Scientist: The target is a cyclic nucleotide-binding protein from Desulfovibrionaceae: MERLHGAQAGDLRALMRGLPLWADFADEDLDLLLAAGAIRLCRFAAGETVVEEGNYEKSFFVLLGGAVRAIRGGRQVAAMAGPGTVFGEMSFILGKGRTATVVADGPGECLVVDMGYVDFLPSPEREDFLIRIFRRLAAIVSDRLGSANARKAALLTAMRERREALRAHVARERETLLNLRRELSALDTADDEEVLRQLLDRRF

The starting design is an 83-residue minibinder: QSSLEYFAAMFHVISELAEKSGRSRREVFDEIKRSGGKEALERFVREMEKELAEEGDEEALRVFRRNARIAVRNFDYYDSAFQ

Where do they meet?

Colleague: At a largely hydrophobic target surface including Leu32, Ala35, Ala36, Tyr117, Phe120 and Pro122, alongside charged Arg3, Asp114 and Glu125. All structures and binding changes here are computed, not measured. Each step modifies the working design, the best so far.

Scientist: Characterise the outcome of A8I/H12F. Binder Ala8 grazes target Leu32, Ala36 and Tyr117, while His12 rests on Ala36.

Colleague: Predicted binding is severely impaired. No reliable pose emerges, so crowding is only a guess, and neither substitution can be blamed alone.

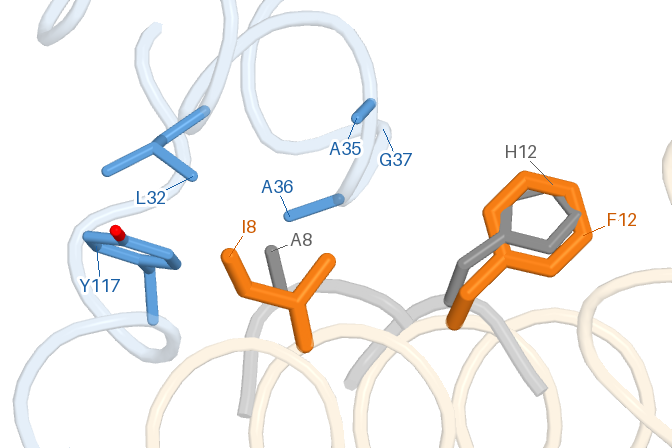
A8I/H12F near target Leu32, Ala36 and Tyr117, with old side chains gray, new ones orange and target residues blue. Here and below, any dashes link polar atoms that lie close in one sampled model; a bond that most other predictions lack is treated as absent in the text.

Scientist: Does F11I/Q83Y improve recognition? Binder Phe11 touches target Ala36, Ala38, Asp114, Gly116, Tyr117 and Phe120; binder Gln83, in a loop, has no lasting contact.

Colleague: No, predicted recognition worsens greatly, and the binder's placement becomes uncertain. Branched isoleucine may fit the flat ring's space poorly, though Q83Y could contribute.

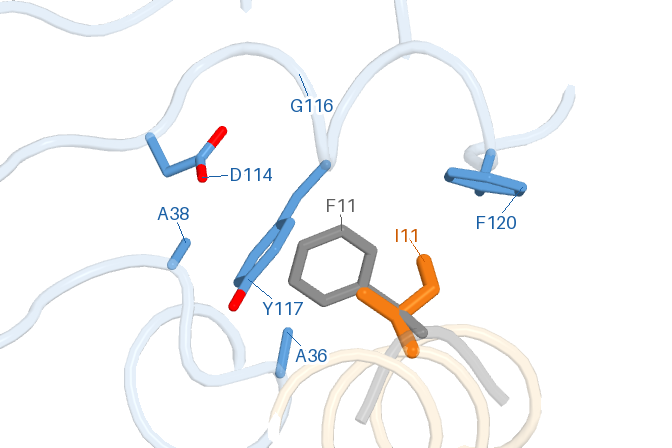
F11I near target Ala36, Tyr117 and Phe120.

Scientist: How would F11L/E16H fare? It replaces that same ring and binder Glu16, which forms a salt bridge with target Arg3.

Colleague: Likely far worse than the start, with no dependable pose. Losing the ring, the charge pair or both could be responsible.

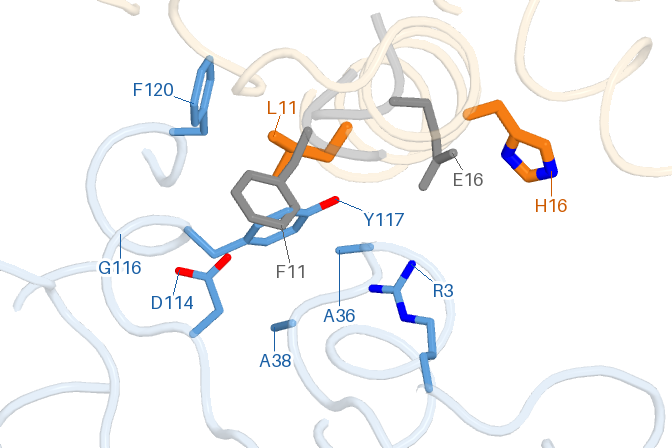
F11L/E16H near target Arg3, Tyr117 and Phe120.

Scientist: Assume F7Y/F82M. Binder Phe7 on helix 1 meets target Phe120 and Pro122; binder Phe82 on helix 4 meets Phe120. Is binding predicted to drop?

Colleague: No, it's predicted to rise, and both enter the working design. Tyr7 keeps its partners, while Met82 reaches target Leu121 and Pro122 as well as Phe120. Flexible methionine may follow that surface better, but either substitution could supply the gain.

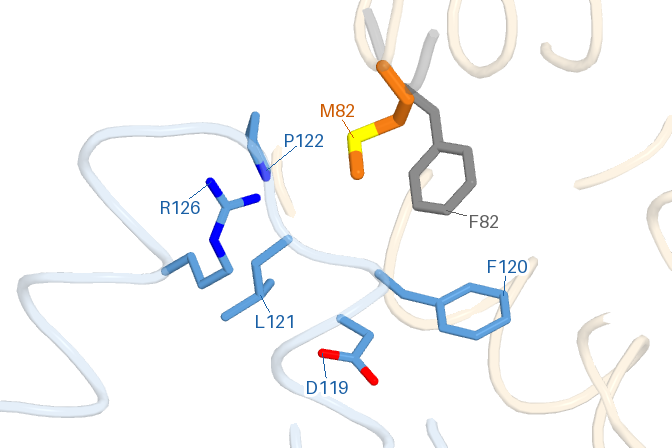
F82M beside target Phe120, Leu121 and Pro122.

Scientist: Categorise R25T by its effect on affinity. Binder Arg25, on helix 2, forms a salt bridge with target Asp114 and leans on Phe120.

Colleague: Affinity-reducing, in the prediction. Threonine still touches Phe120, now joined by binder Phe29, but the salt bridge disappears, a plausible cause. Binder Tyr7, Asn67 and Met82 also lose contacts.

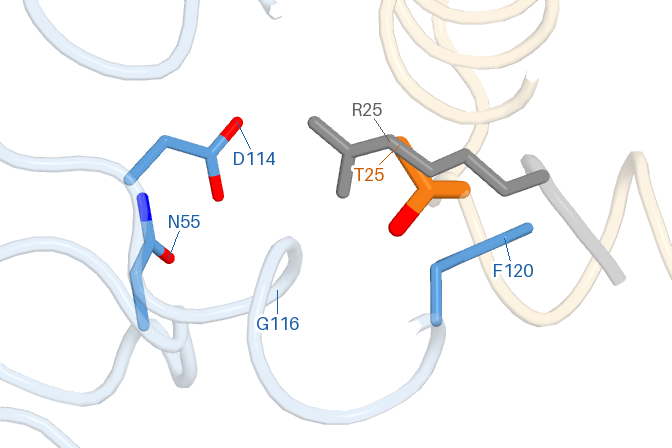
R25T near target Asp114 and Phe120.

Scientist: How would you characterise H12M, replacing the binder histidine against target Ala36?

Colleague: Modelled binding is greatly impaired. Methionine still meets Ala36, but binder Phe11 loses target Asp114, and binder Asn67 loses its hydrogen bond to the target's Ala35 backbone. The binder may sit differently, though these changes hardly explain so large a fall.

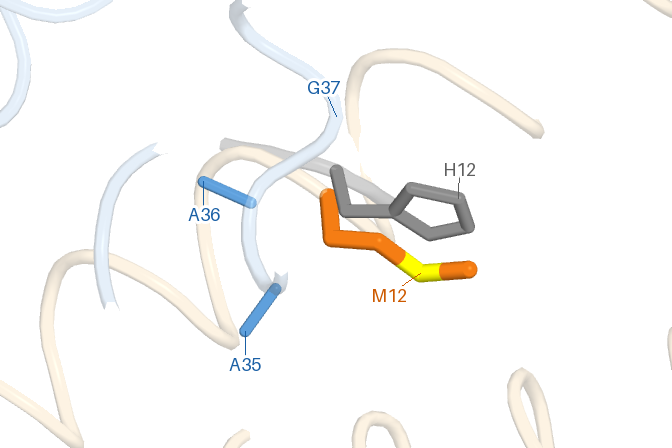
H12M beside target Ala35 and Ala36.

Scientist: Does F11V confer better recognition, where the binder's ring spans target Ala36 and Phe120?

Colleague: No, computed recognition is much worse, without a convincing pose. This isolates position 11: valine is probably too small to bridge those parts of the target.

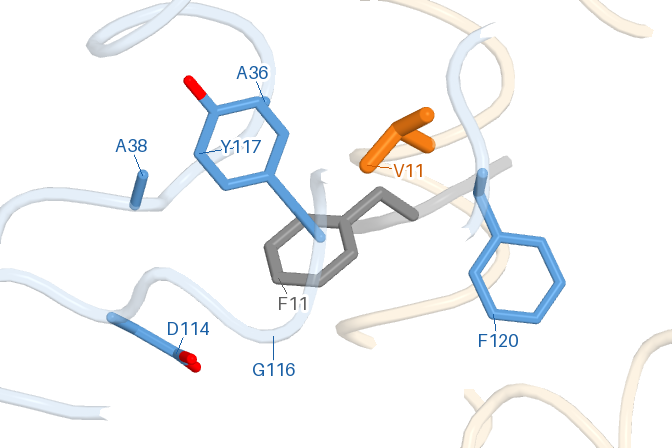
F11V near target Ala36, Gly116 and Phe120.

Scientist: Were the binder to carry R23K, how would it fare? Its Arg23 lies in a loop without a regular target partner.

Colleague: Likely on par with the working design, which keeps arginine. Lysine makes no persistent contact either and preserves the charge, so presumably little changes.

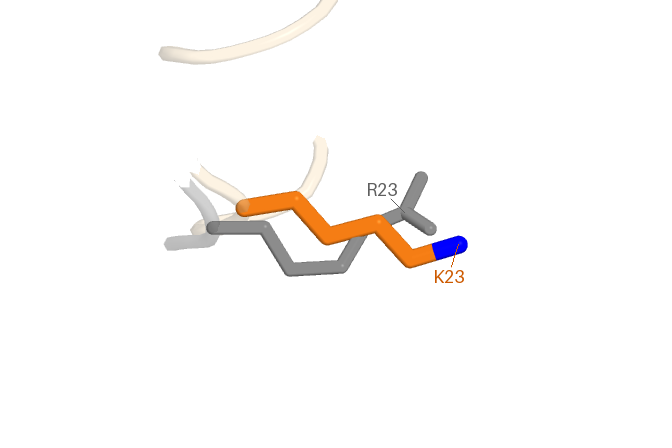
R23K, with no target residue close enough to draw.

Scientist: Suppose R25P/N67H. Binder Arg25 engages target Asp114 and Phe120; binder Asn67, on helix 4, hydrogen-bonds to the Ala35 backbone. Does binding drop?

Colleague: Yes, it's predicted to drop steeply. His67 keeps the hydrogen bond and Pro25 touches Phe120, but the salt bridge goes. Binder Tyr7 and Met10 leave Phe120, while binder His12 and Phe29 gain contacts. As with threonine, the missing charge may matter; proline could also disturb the helix, and N67H may contribute.

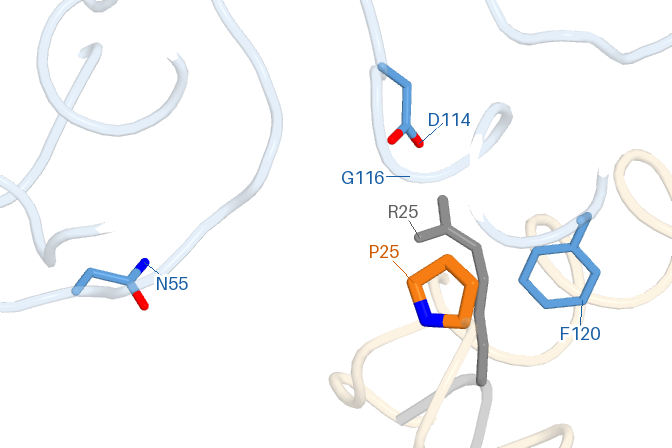
R25P near target Asp114 and Phe120.

Scientist: Which category fits M10E/F11A? Binder Met10 lies against target Phe120, as does Phe11 with its wider patch.

Colleague: Strongly affinity-reducing, by prediction, and no trustworthy pose results. Alanine could leave a cavity, while glutamate may put a charge against a nonpolar ring.

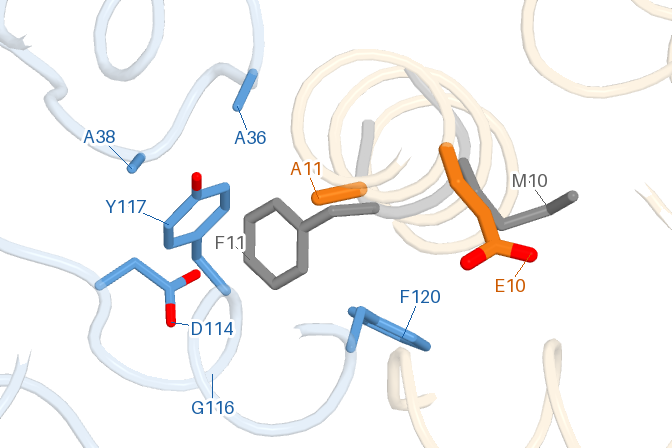
M10E/F11A near target Asp114, Tyr117 and Phe120.

Scientist: Characterise F11P/I14M. Binder Ile14, a helical turn beyond Phe11, also contacts target Phe120.

Colleague: Binding is expected to suffer badly, and the pose is unresolved. Proline removes the aromatic ring and may kink helix 1; the share of I14M is unknown.

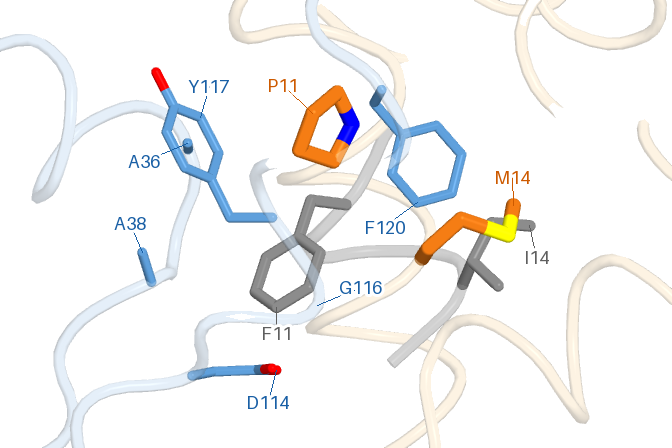
F11P/I14M near target Ala36, Tyr117 and Phe120.

Scientist: Does E5Q improve recognition? Binder Glu5, on helix 1, only brushes target Leu32.

Colleague: No, predicted recognition is essentially unaffected, so Glu5 stays. Glutamine is similarly peripheral, suggesting the charge matters little. Binder Phe11 loses its contact with target Asp114 at no evident cost.

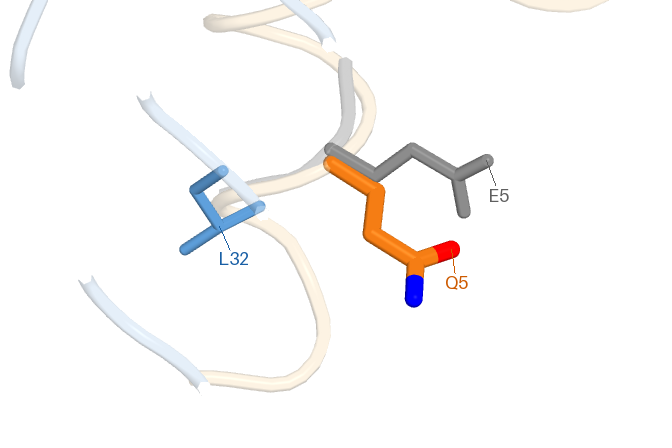
E5Q near target Leu32.

Scientist: How would the binder fare with V63M? Its Val63, on helix 4, has no consistent target contact.

Colleague: Likely better, and Met63 joins the working design. It settles against target Ala35, so the longer side chain probably adds hydrophobic contact beyond valine's reach.

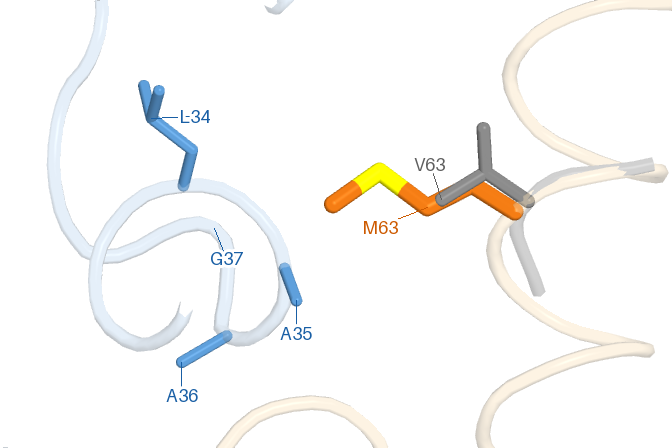
V63M near target Leu34 and Ala35.

Scientist: Assume Y7L, replacing the binder ring against target Phe120 and Pro122. Is binding predicted to fall?

Colleague: Yes, the predicted fall is large. Leu7 retains only Pro122; binder Met10 loses Phe120, and binder Met82 loses Phe120 and Leu121. An aromatic ring here, phenylalanine or tyrosine, may organise the surrounding cluster.

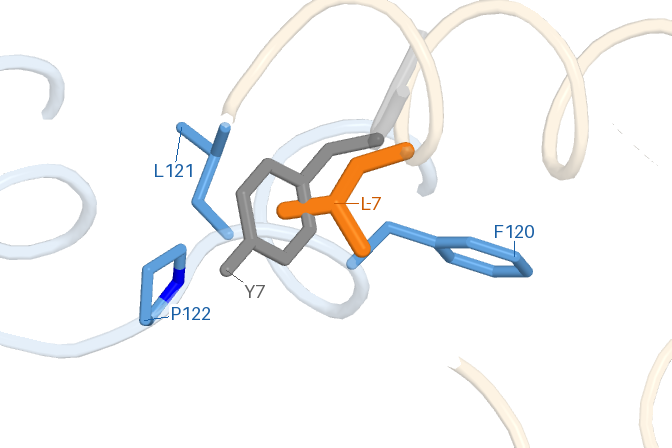
Y7L beside target Phe120, Leu121 and Pro122.

Scientist: Categorise L4M. Binder Leu4, early in helix 1, currently touches target Leu32 and Glu125.

Colleague: Affinity-enhancing, as modelled, so it is carried forward. Met4 keeps the same partners, while binder Tyr7 trades target Phe120 for Leu121. An unbranched chain may fit more comfortably, but the contacts give no clear explanation.

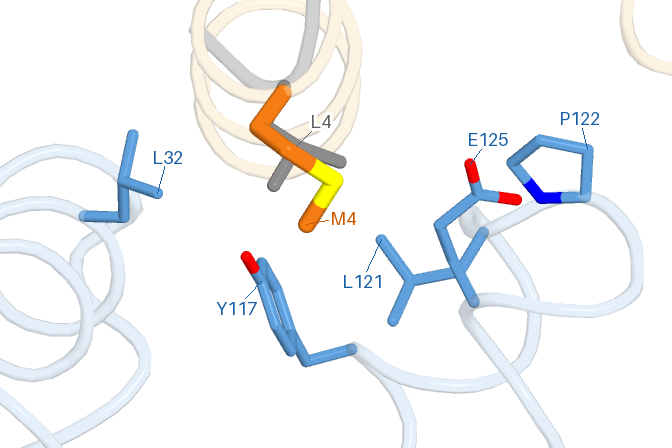
L4M near target Leu32, Pro122 and Glu125.

Scientist: Characterise Y78W. Binder Tyr78, on helix 4, sits against target Phe120.

Colleague: Predicted binding is impaired. Tryptophan keeps that contact, but binder Tyr7 loses target Leu121, and binder Met82 loses Leu121 and Pro122. Binder Glu19 gains a salt bridge to target Arg3, and binder Glu59 meets target Gly6. The bulkier ring may tilt the binder away from the Pro122 loop.

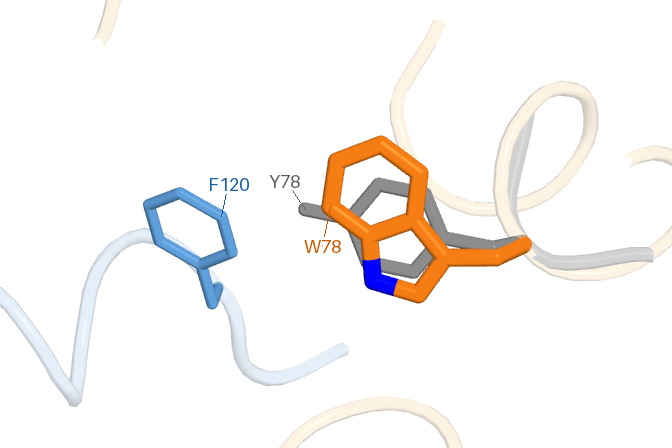
Y78W beside target Phe120, with the old binder laid onto the new pose.

Scientist: Which design is best overall?

Colleague: The one carrying L4M/F7Y/V63M/F82M, predicted to bind far better than the start, with a confidently modelled interface: QSSMEYYAAMFHVISELAEKSGRSRREVFDEIKRSGGKEALERFVREMEKELAEEGDEEALRMFRRNARIAVRNFDYYDSAMQ

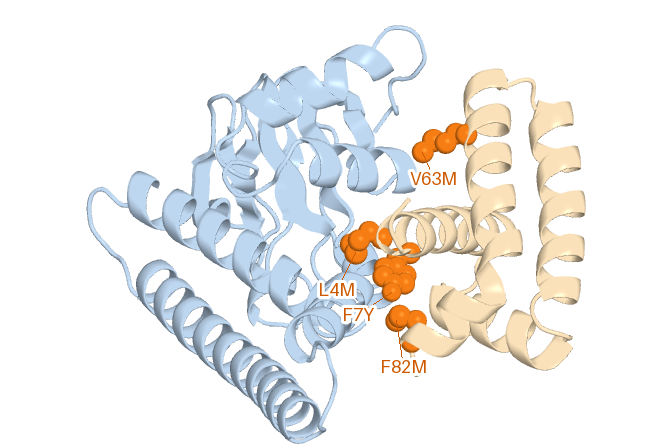
The final complex, with the target pale blue, the binder pale orange and side chains differing from the start as orange spheres.

Scientist: What does this target want from a binder?

Colleague: The predictions favor phenylalanine at binder position 11, bridging target Ala36 and the stretch from Asp114 to Phe120. Binder Met10, Ile14, Tyr78 and Met82 surround Phe120 with nonpolar surface, while Arg25 offers a long, positive side chain to Asp114. The target's Leu121–Pro122 loop suits an aromatic at binder position 7, with Tyr7 and Met82 favored as a pair. Binder methionines at 4 and 63 cover target Leu32 and Ala35, beside His12's contact with Ala36 and Asn67's hydrogen bond to the Ala35 backbone.

They argue against aliphatic replacements for binder Phe11, leucine at 7, methionine at 12, tryptophan at 78, and giving up the Arg25 salt bridge.